# Point mutations in a minibinder against bacterial S-adenosylmethionine decarboxylase

The starting design is a helical minibinder of 94 residues, modelled against a face of bacterial S-adenosylmethionine decarboxylase proenzyme made mostly of strands and their connecting loops. All structures and binding effects described here come from computation, not from experiment.

Target sequence: MAQIELQTIQRPQECSYLGRHILAEFYGCNSNILNNMELIEEMMVDAAVECGATVVEKSFHMFSPYGVSGVVIISESHLAIHTWPELGYAAVDLFTCGETCDPKVAYEYLKKQFNAISTSYSELKRGLMNAENGEVLIKPFEIKEQQ

Starting binder sequence: GHGRFPPSPEELEAELESLRDFVLVFARAAEENPSELFAQSLLPFFSTFVSSQPELFEAFLEYFGLDEDYFEAIANRDLEAFLEFLDEIRELRS

Backbone model:
Amino acid sequence: MAQIELQTIQRPQECSYLGRHILAEFYGCNSNILNNMELIEEMMVDAAVECGATVVEKSFHMFSPYGVSGVVIISESHLAIHTWPELGYAAVDLFTCGETCDPKVAYEYLKKQFNAISTSYSELKRGLMNAENGEVLIKPFEIKEQQ
Amino acid sequence: GHGRFPPSPEELEAELESLRDFVLVFARAAEENPSELFAQSLLPFFSTFVSSQPELFEAFLEYFGLDEDYFEAIANRDLEAFLEFLDEIRELRS
């Protein structure tokens, strides 16, 4: 006798989200570190483990003559990096779902591992869910943190 | 930001084959996690790659016989084009 209208479920002002997406910038990094694909892979995998994730797959690519791009796939989530060793700059993309993986932990780990002079980041909450008009809605993220 | 023209045709071909293997990981991940949210999370990363390596990506599309319009579509974060591109990548044969 279940009565179901999943699309008609109205929830009181409960705001939740499906994922967290950190976009991080690392400036003044050691260019030899940023151009070392094996080390970048190790650091990114270790960042995933530090934040509580299980690595499903990974792939890293070295561009000639400089630069590494790579991704670590974790269940329904990913950590990714592009490096510009010639500029001392790395862009890191940390997207996680679920409660067992905290992308801020991965960011702090990488912050410690890179020889960066400065860093910044923004966090987006993705898949915001709010029940209105009897339906579950996904809203844009609500708060952006600034450095 | 890594920007160089490859120095020889043989080196370019090797890089394009290696890049296909790299991109294939994204295609498999999207297939195993078919949610729109997951694909949307990968798209900015891939858009950045495409925009930072335009000559390489254009060569990639040509070498594998893929629609050249994928470059602009992915650079502009077109999710449907990105998913279609990943589907085609999975169908490529080595």
């Amino acid at each position: 006798m279940a009565q179901i209208e999943l699309q008609t479920i109205q929830r009181p002002q409960e705001c939740s989200y499906l994922g967290r997406h950190i976009l991080a910038e690392f400036y003044g990094c050691n260019s030899n570190i940023l151009n070392n694909m094996e080390l970048i892979e190790e650091m990114m995998v270790d960042a995933a483990v530090e934040c509580g994730a299980t690595v499903v797959e990974k792939s890293f690519h070295m561009f000639s003559p400089y630069g590494v791009s790579g991704v670590v796939i974790i269940s329904e989530s990913h950590l990714a990096i592009h490096t510009w060793p010639e500029l001392g700059y790395a862009a890191v993309d940390l997207f996680t779902c679920g409660e067992t993986c905290d992308p801020k932990v991965a960011y702090e780990y990488l912050k410690k591992q890179f020889n960066a002079i400065s860093t910044s980041y923004s966090e987006l909450k993705r898949g915001l869910m709010n029940a209105e008009n009897g339906e579950v809605l996904i809203k844009p993220f609500e708060i952006k943190e600034q450095q | 930001g890594h920007g160089r023209f490859p120095p020889s045709p043989e080196e370019l071909e090797a890089e394009l084959e290696s890049l296909r293997d790299f991109v294939l990981v994204f295609a498999r991940a999207a297939e195993e996690n078919p949610s729109e949210l997951f694909a949307q999370s990968l798209l900015p990363f891939f858009s950045t790659f495409v925009s930072s390596q335009p000559e390489l990506f254009e060569a990639f599309l040509e070498y594998f016989g893929l629609d050249e319009d994928y470059f602009e579509a992915i650079a502009n974060r077109d999710l449907e084009a990105f998913l279609e591109f990943l589907d085609e990548i999975r169908e490529l044969r080595s």

The binder's first helix lies across the target from His61 to Ile73. Its second helix runs along target His78 to His82 and also reaches target Leu18, Phe95 and Arg126. Binder Phe49, Gln53 and Leu56 gather around target Phe63.

Each mutant carries one binder mutation and is compared with the baseline, the best design so far. Only a superior mutant replaces the baseline.

## Mutant 1

The mutation is leucine 37 to aspartate, in the second helix, where the leucine rests against target Leu18, Phe95 and Arg126. This mutant is inferior by the score. Asp37 only grazes target Leu18 and Arg126, and binder Gln40 and Ser41 lose their hydrogen bonds to the target. Despite the nearby arginine, the site appears to prefer nonpolar bulk to a short acid.

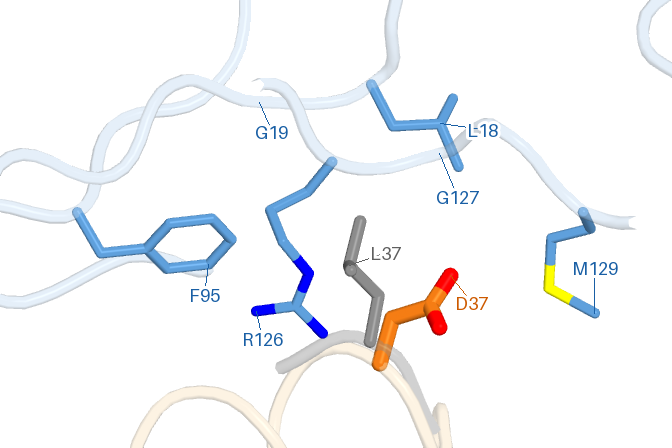
Leucine 37 to aspartate near target Leu18, Phe95 and Arg126, with the old side chain gray, the new one orange and target residues blue. The close-ups each come from a single predicted structure, whose polar contacts are dashed; the discussion ignores those that don't recur across predictions.

## Mutant 2

Phenylalanine 38 to valine alters the next residue, which lies against target Glu76 and Ser77. Binding is predicted to be weaker. Val38 makes no lasting contact with the target, and hydrogen bonds from binder Asn33, Gln40 and Ser41 disappear. Valine is probably too short to span the gap.

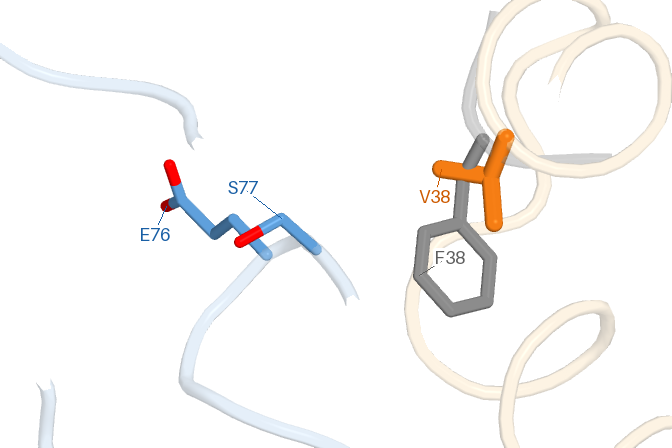
Phenylalanine 38 to valine, with target Glu76 and Ser77.

## Mutant 3

Phenylalanine 49 to valine shrinks a second-helix side chain that touches target Phe63. The score is essentially unchanged, and the baseline stands. Val49 still reaches target Phe63, suggesting that this contact does not require an aromatic ring.

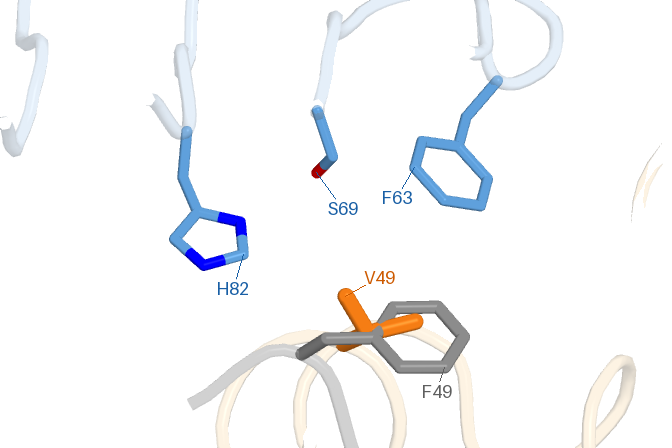
Phenylalanine 49 to valine, with target Phe63, Ser69 and His82.

## Mutant 4

Phenylalanine 45 to tryptophan enlarges a second-helix residue that covers target Ala80, Ile81 and His82 and hydrogen-bonds to His82 through its backbone. The mutant is predicted to bind more tightly and becomes the baseline.

Trp45 keeps the backbone bond, extends to target Ser69 and Gly70, and adds hydrogen bonds to target His82 and the Ile81 backbone. The broader indole ring, with its NH donor, plausibly suits a surface of small side chains and accessible backbone. The gain comes even though binder Ser18, Gln40 and Ser41 lose hydrogen bonds.

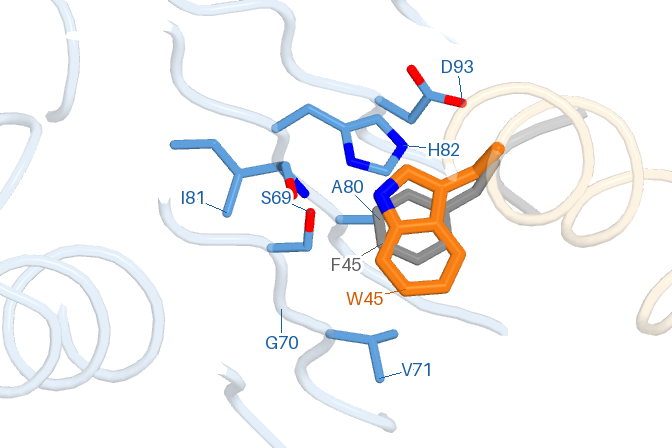
Phenylalanine 45 to tryptophan, with target Ser69, Gly70, Ala80, Ile81 and His82.

## Mutant 5

Leucine 37 to aspartate is now made alongside Trp45, in a design where the leucine meets target Leu18, Phe95, Arg126 and Gly127. Predicted binding is far weaker. Asp37 retains only a faint contact with target Arg126, again pointing to a need for hydrophobic cover over this patch.

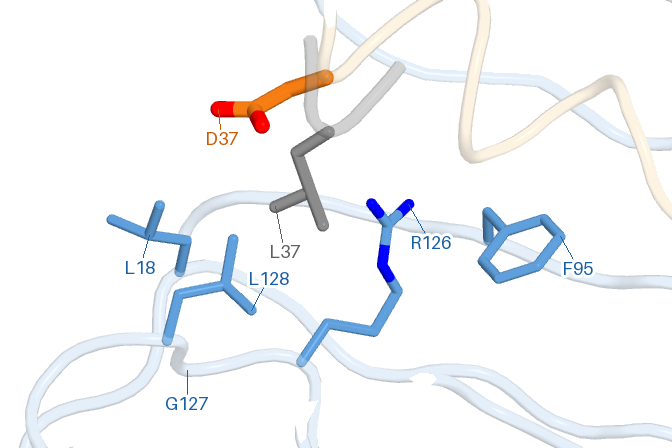
Leucine 37 to aspartate, with target Leu18, Phe95, Arg126 and Gly127.

## Mutant 6

Glutamate 15 to aspartate shortens a first-helix acid that just brushes target His61. By the score, the result is inferior. Asp15 remains marginal, and binder Ser18 regains its hydrogen bond to target His61. However, binder Leu19 leaves that histidine and Trp45 loses its bond to the target Ile81 backbone, so the cost may be indirect.

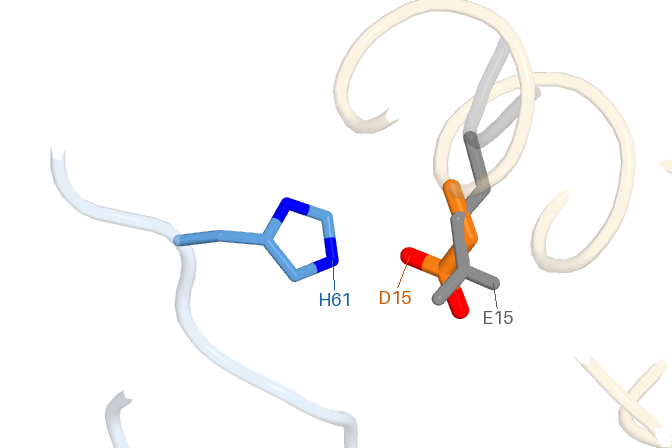
Glutamate 15 to aspartate, with target His61.

## Mutant 7

Phenylalanine 38 to valine is repeated on the Trp45 baseline, where the ring still contacts target Glu76 and Ser77. The mutant is far inferior by the score. No reliable binding arrangement emerges, which suggests that Trp45 cannot compensate for the missing ring.

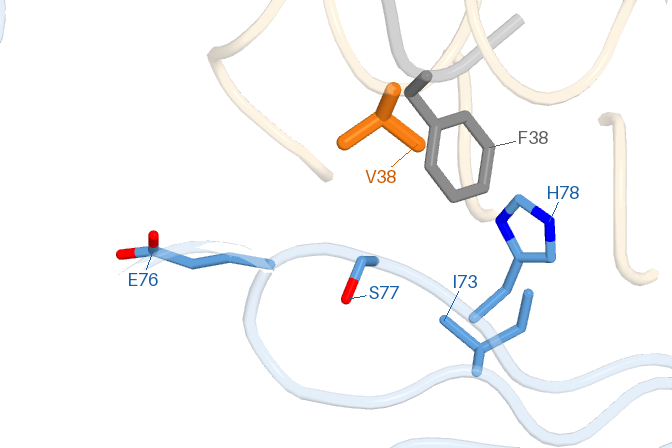
Phenylalanine 38 to valine, with target Ile73, Glu76, Ser77 and His78.

## Mutant 8

Serine 41 to glutamine lengthens a second-helix residue that touches target Phe95 and hydrogen-bonds to target Arg126. Much weaker binding is predicted. Gln41 keeps the Phe95 contact but not the hydrogen bond. Binder Leu37 comes away from target Leu18 and Phe95, and binder Ala29 from target Ile73, although Phe38 now reaches that isoleucine. The longer side chain may crowd a snug site and displace its neighbors.

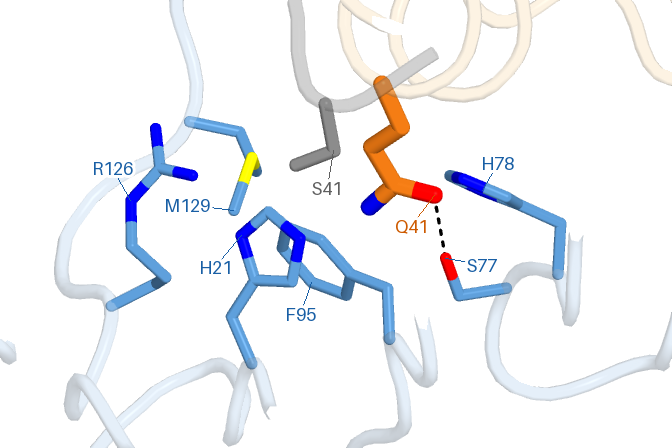
Serine 41 to glutamine, with target His78, Phe95 and Arg126.

## Mutant 9

Phenylalanine 22 to arginine replaces a first-helix residue that spreads over target Ser59, Phe60, His61 and Ser69, with a backbone hydrogen bond to Ser59. The score marks this mutant as far inferior. Its position on the target is uncertain. A flexible, charged chain is probably a poor substitute for a flat ring against this strand.

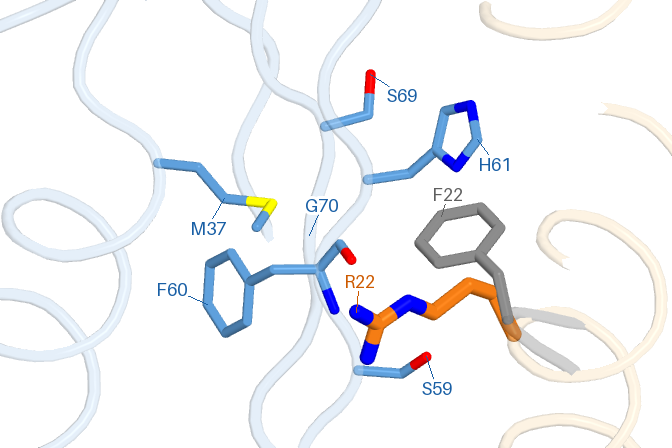
Phenylalanine 22 to arginine, overlaid on the baseline pose, with target Ser59, Phe60, His61 and Ser69.

## Mutant 10

Glutamate 15 to arginine reverses the charge at a position only lightly in contact with target His61. This variant is predicted to bind far more weakly, and it cannot be placed with confidence. The slight original contact does not explain so large an effect.

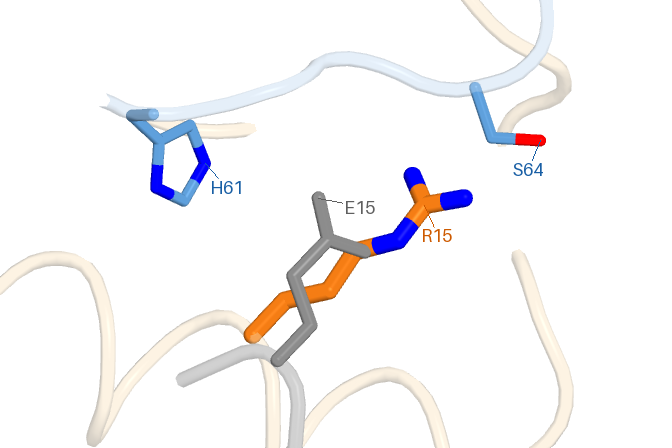
Glutamate 15 to arginine, with target His61 and Ser64.

## Mutant 11

Glutamine 53 to lysine adds a charge to the loop after the second helix, where the glutamine leans on target Phe63. The mutant proves inferior by the score. Lys53 keeps that contact and binder Phe49 gains one with target His82, so the contacts leave the decline unexplained.

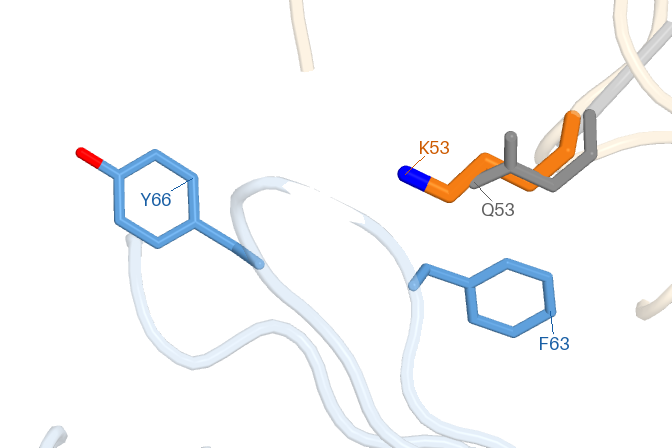
Glutamine 53 to lysine, with target Phe63 and Tyr66.

## Mutant 12

Leucine 42 to arginine changes a second-helix residue seated against target His78. The prediction is for far weaker binding. The model finds no dependable placement, perhaps because a long, charged side chain is hard to bury in the middle of the interface.

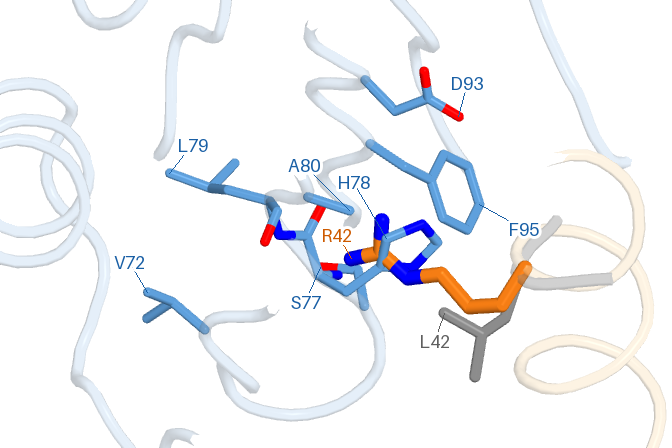
Leucine 42 to arginine, overlaid on the baseline pose, with target His78, Ala80, Asp93 and Phe95.

## Mutant 13

Valine 25 to alanine trims a first-helix side chain that contacts target Glu57 and Ser59. Against the baseline, it is far inferior by the score. The bound arrangement becomes uncertain. Valine's branched side chain probably fills space against the strand that a lone methyl group leaves empty.

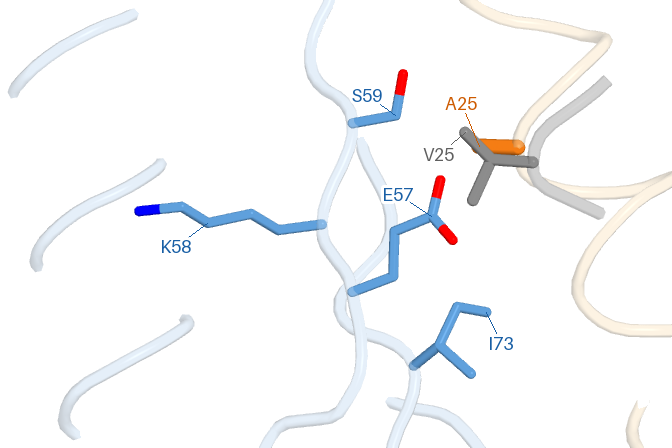
Valine 25 to alanine, with target Glu57, Ser59 and Ile73.

## Mutant 14

Leucine 42 to histidine puts an imidazole where the leucine meets target His78. Predicted binding weakens sharply, and no trustworthy complex is obtained. Together with the arginine result, this suggests that the site favors an aliphatic side chain over polar ones.

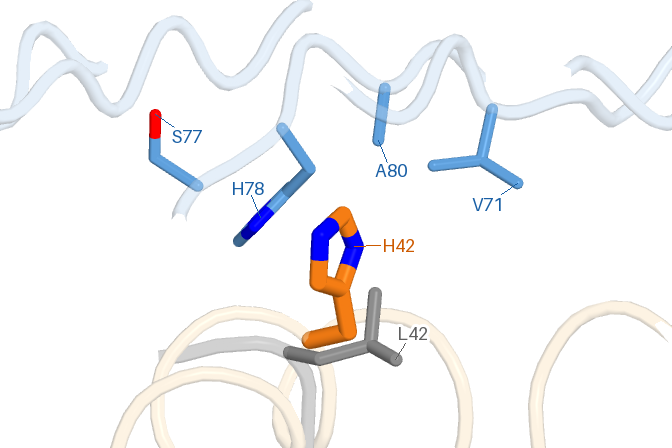
Leucine 42 to histidine, overlaid on the baseline pose, with target Val71, His78 and Ala80.

## Mutant 15

Phenylalanine 49 to glutamate introduces an acid in place of the ring touching target Phe63. By the score, this mutant is far inferior. It has no well-defined position on the target. Since valine was tolerated in the starting design, nonpolar character seems to matter more here than size.

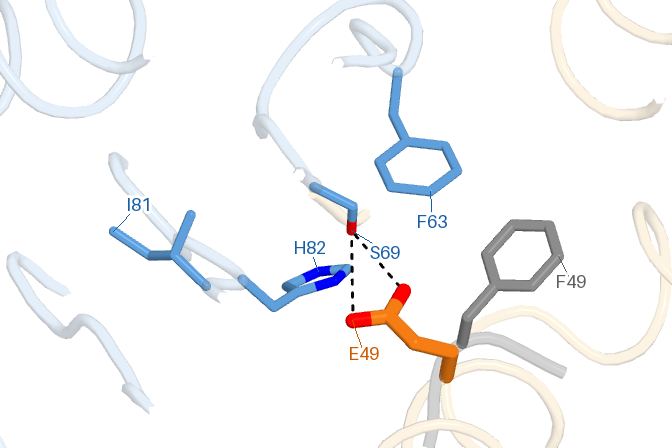
Phenylalanine 49 to glutamate, with target Phe63, Ser69 and His82.

## Mutant 16

Phenylalanine 26 to tyrosine adds a hydroxyl to a first-helix ring that sits on target Val71. The mutant is predicted to bind much more weakly. Its docking is unreliable, possibly because the hydroxyl lacks room or a hydrogen-bonding partner in this nonpolar spot.

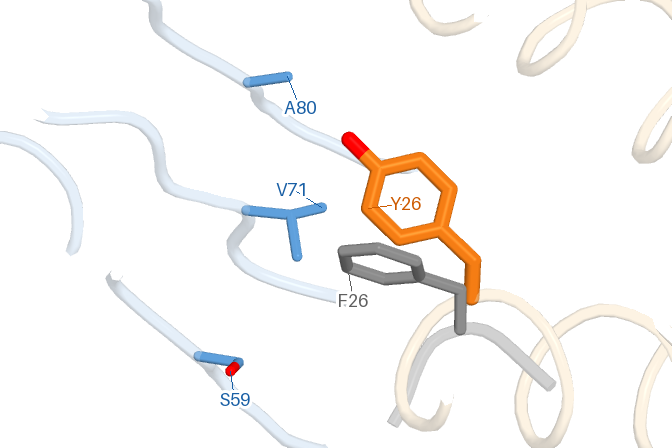
Phenylalanine 26 to tyrosine, with target Ser59, Val71 and Ala80.

## Mutant 17

Phenylalanine 26 to isoleucine exchanges the same ring over target Val71 for a branched aliphatic side chain. The mutant is superior by the score and becomes the baseline, retaining Trp45. Ile26 preserves the contact with target Val71, which binder Trp45 now also reaches. A compact residue may give the tryptophan room to settle, consistent with the poor result for the larger tyrosine.

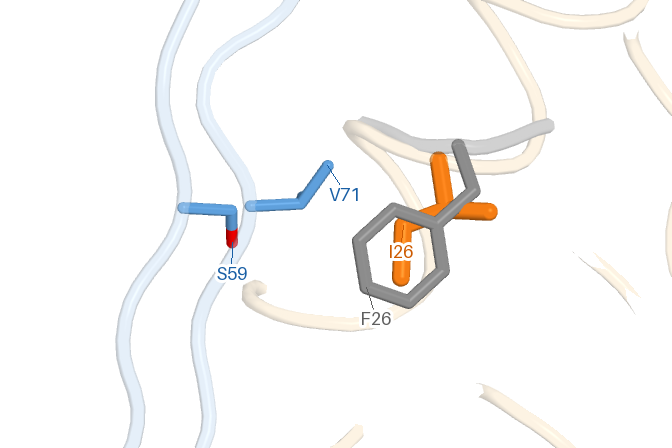
Phenylalanine 26 to isoleucine, with target Ser59 and Val71.

## Mutant 18

Phenylalanine 38 to isoleucine replaces a ring that now spans target Glu76, Ser77 and His78. Binding is predicted to be far weaker. Ile38 touches only target Ser77, while binder Asn33 loses its hold on target Glu76 and binder Leu37 parts from target Arg126. Like valine, isoleucine seems to lack the reach and flat surface that steady this end of the interface.

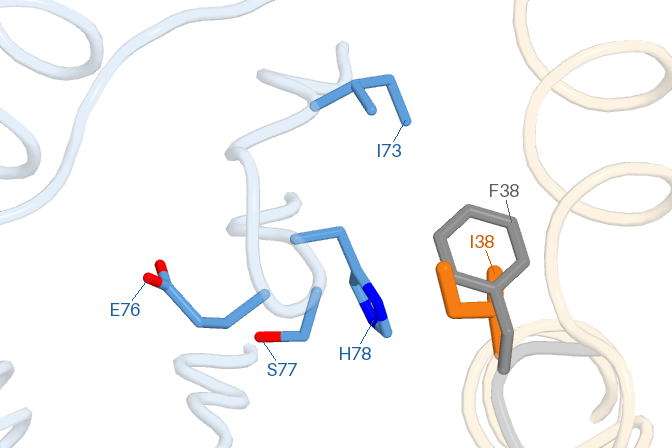
Phenylalanine 38 to isoleucine, with target Glu76, Ser77 and His78.

## Final design

The best design is mutant 17, which combines phenylalanine 45 to tryptophan with phenylalanine 26 to isoleucine. It is far superior to the starting design by the score, and its interface is predicted with confidence.

Final binder sequence: GHGRFPPSPEELEAELESLRDFVLVIARAAEENPSELFAQSLLPWFSTFVSSQPELFEAFLEYFGLDEDYFEAIANRDLEAFLEFLDEIRELRS

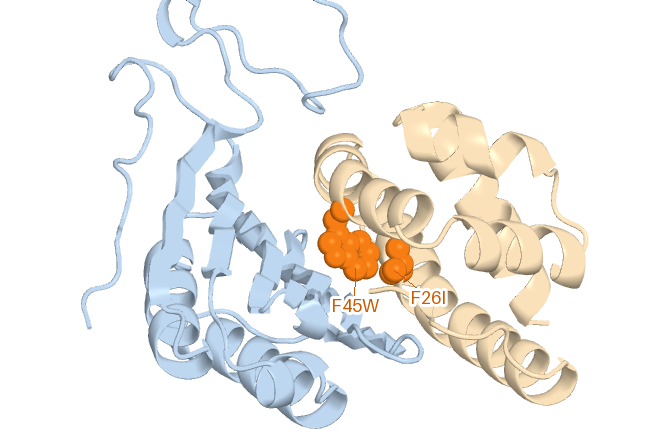
The final complex, with the target pale blue, the binder pale orange and the side chains that differ from the start as orange spheres.

## What the target wants from a binder

The predictions favor a largely hydrophobic binder face whose side chains match the space available. At its center, tryptophan at binder position 45 covers target Ser69 to Val71, Ala80 and His82 and adds hydrogen bonds. Beside it, position 26 does best with a compact isoleucine on target Val71.

The models also favor keeping phenylalanine at binder position 22, over target Ser59 to His61, and at position 38, over target Glu76 to His78. Aliphatic residues suit the remaining anchors: Val25 against target Glu57 and Ser59, Leu37 against target Leu18, Phe95 and Arg126, and Leu42 against target His78. Position 49, facing target Phe63, appears to need a nonpolar residue but not necessarily a ring. Among polar binder residues, the small Ser41 is preferred near target Arg126, and Glu15 and Gln53 outperform the replacements tried, for less clear reasons.

The predictions disfavor charged or polar substitutes at binder positions 22, 26, 37, 42 and 49, smaller side chains at 25 and 38, and a longer one at 41.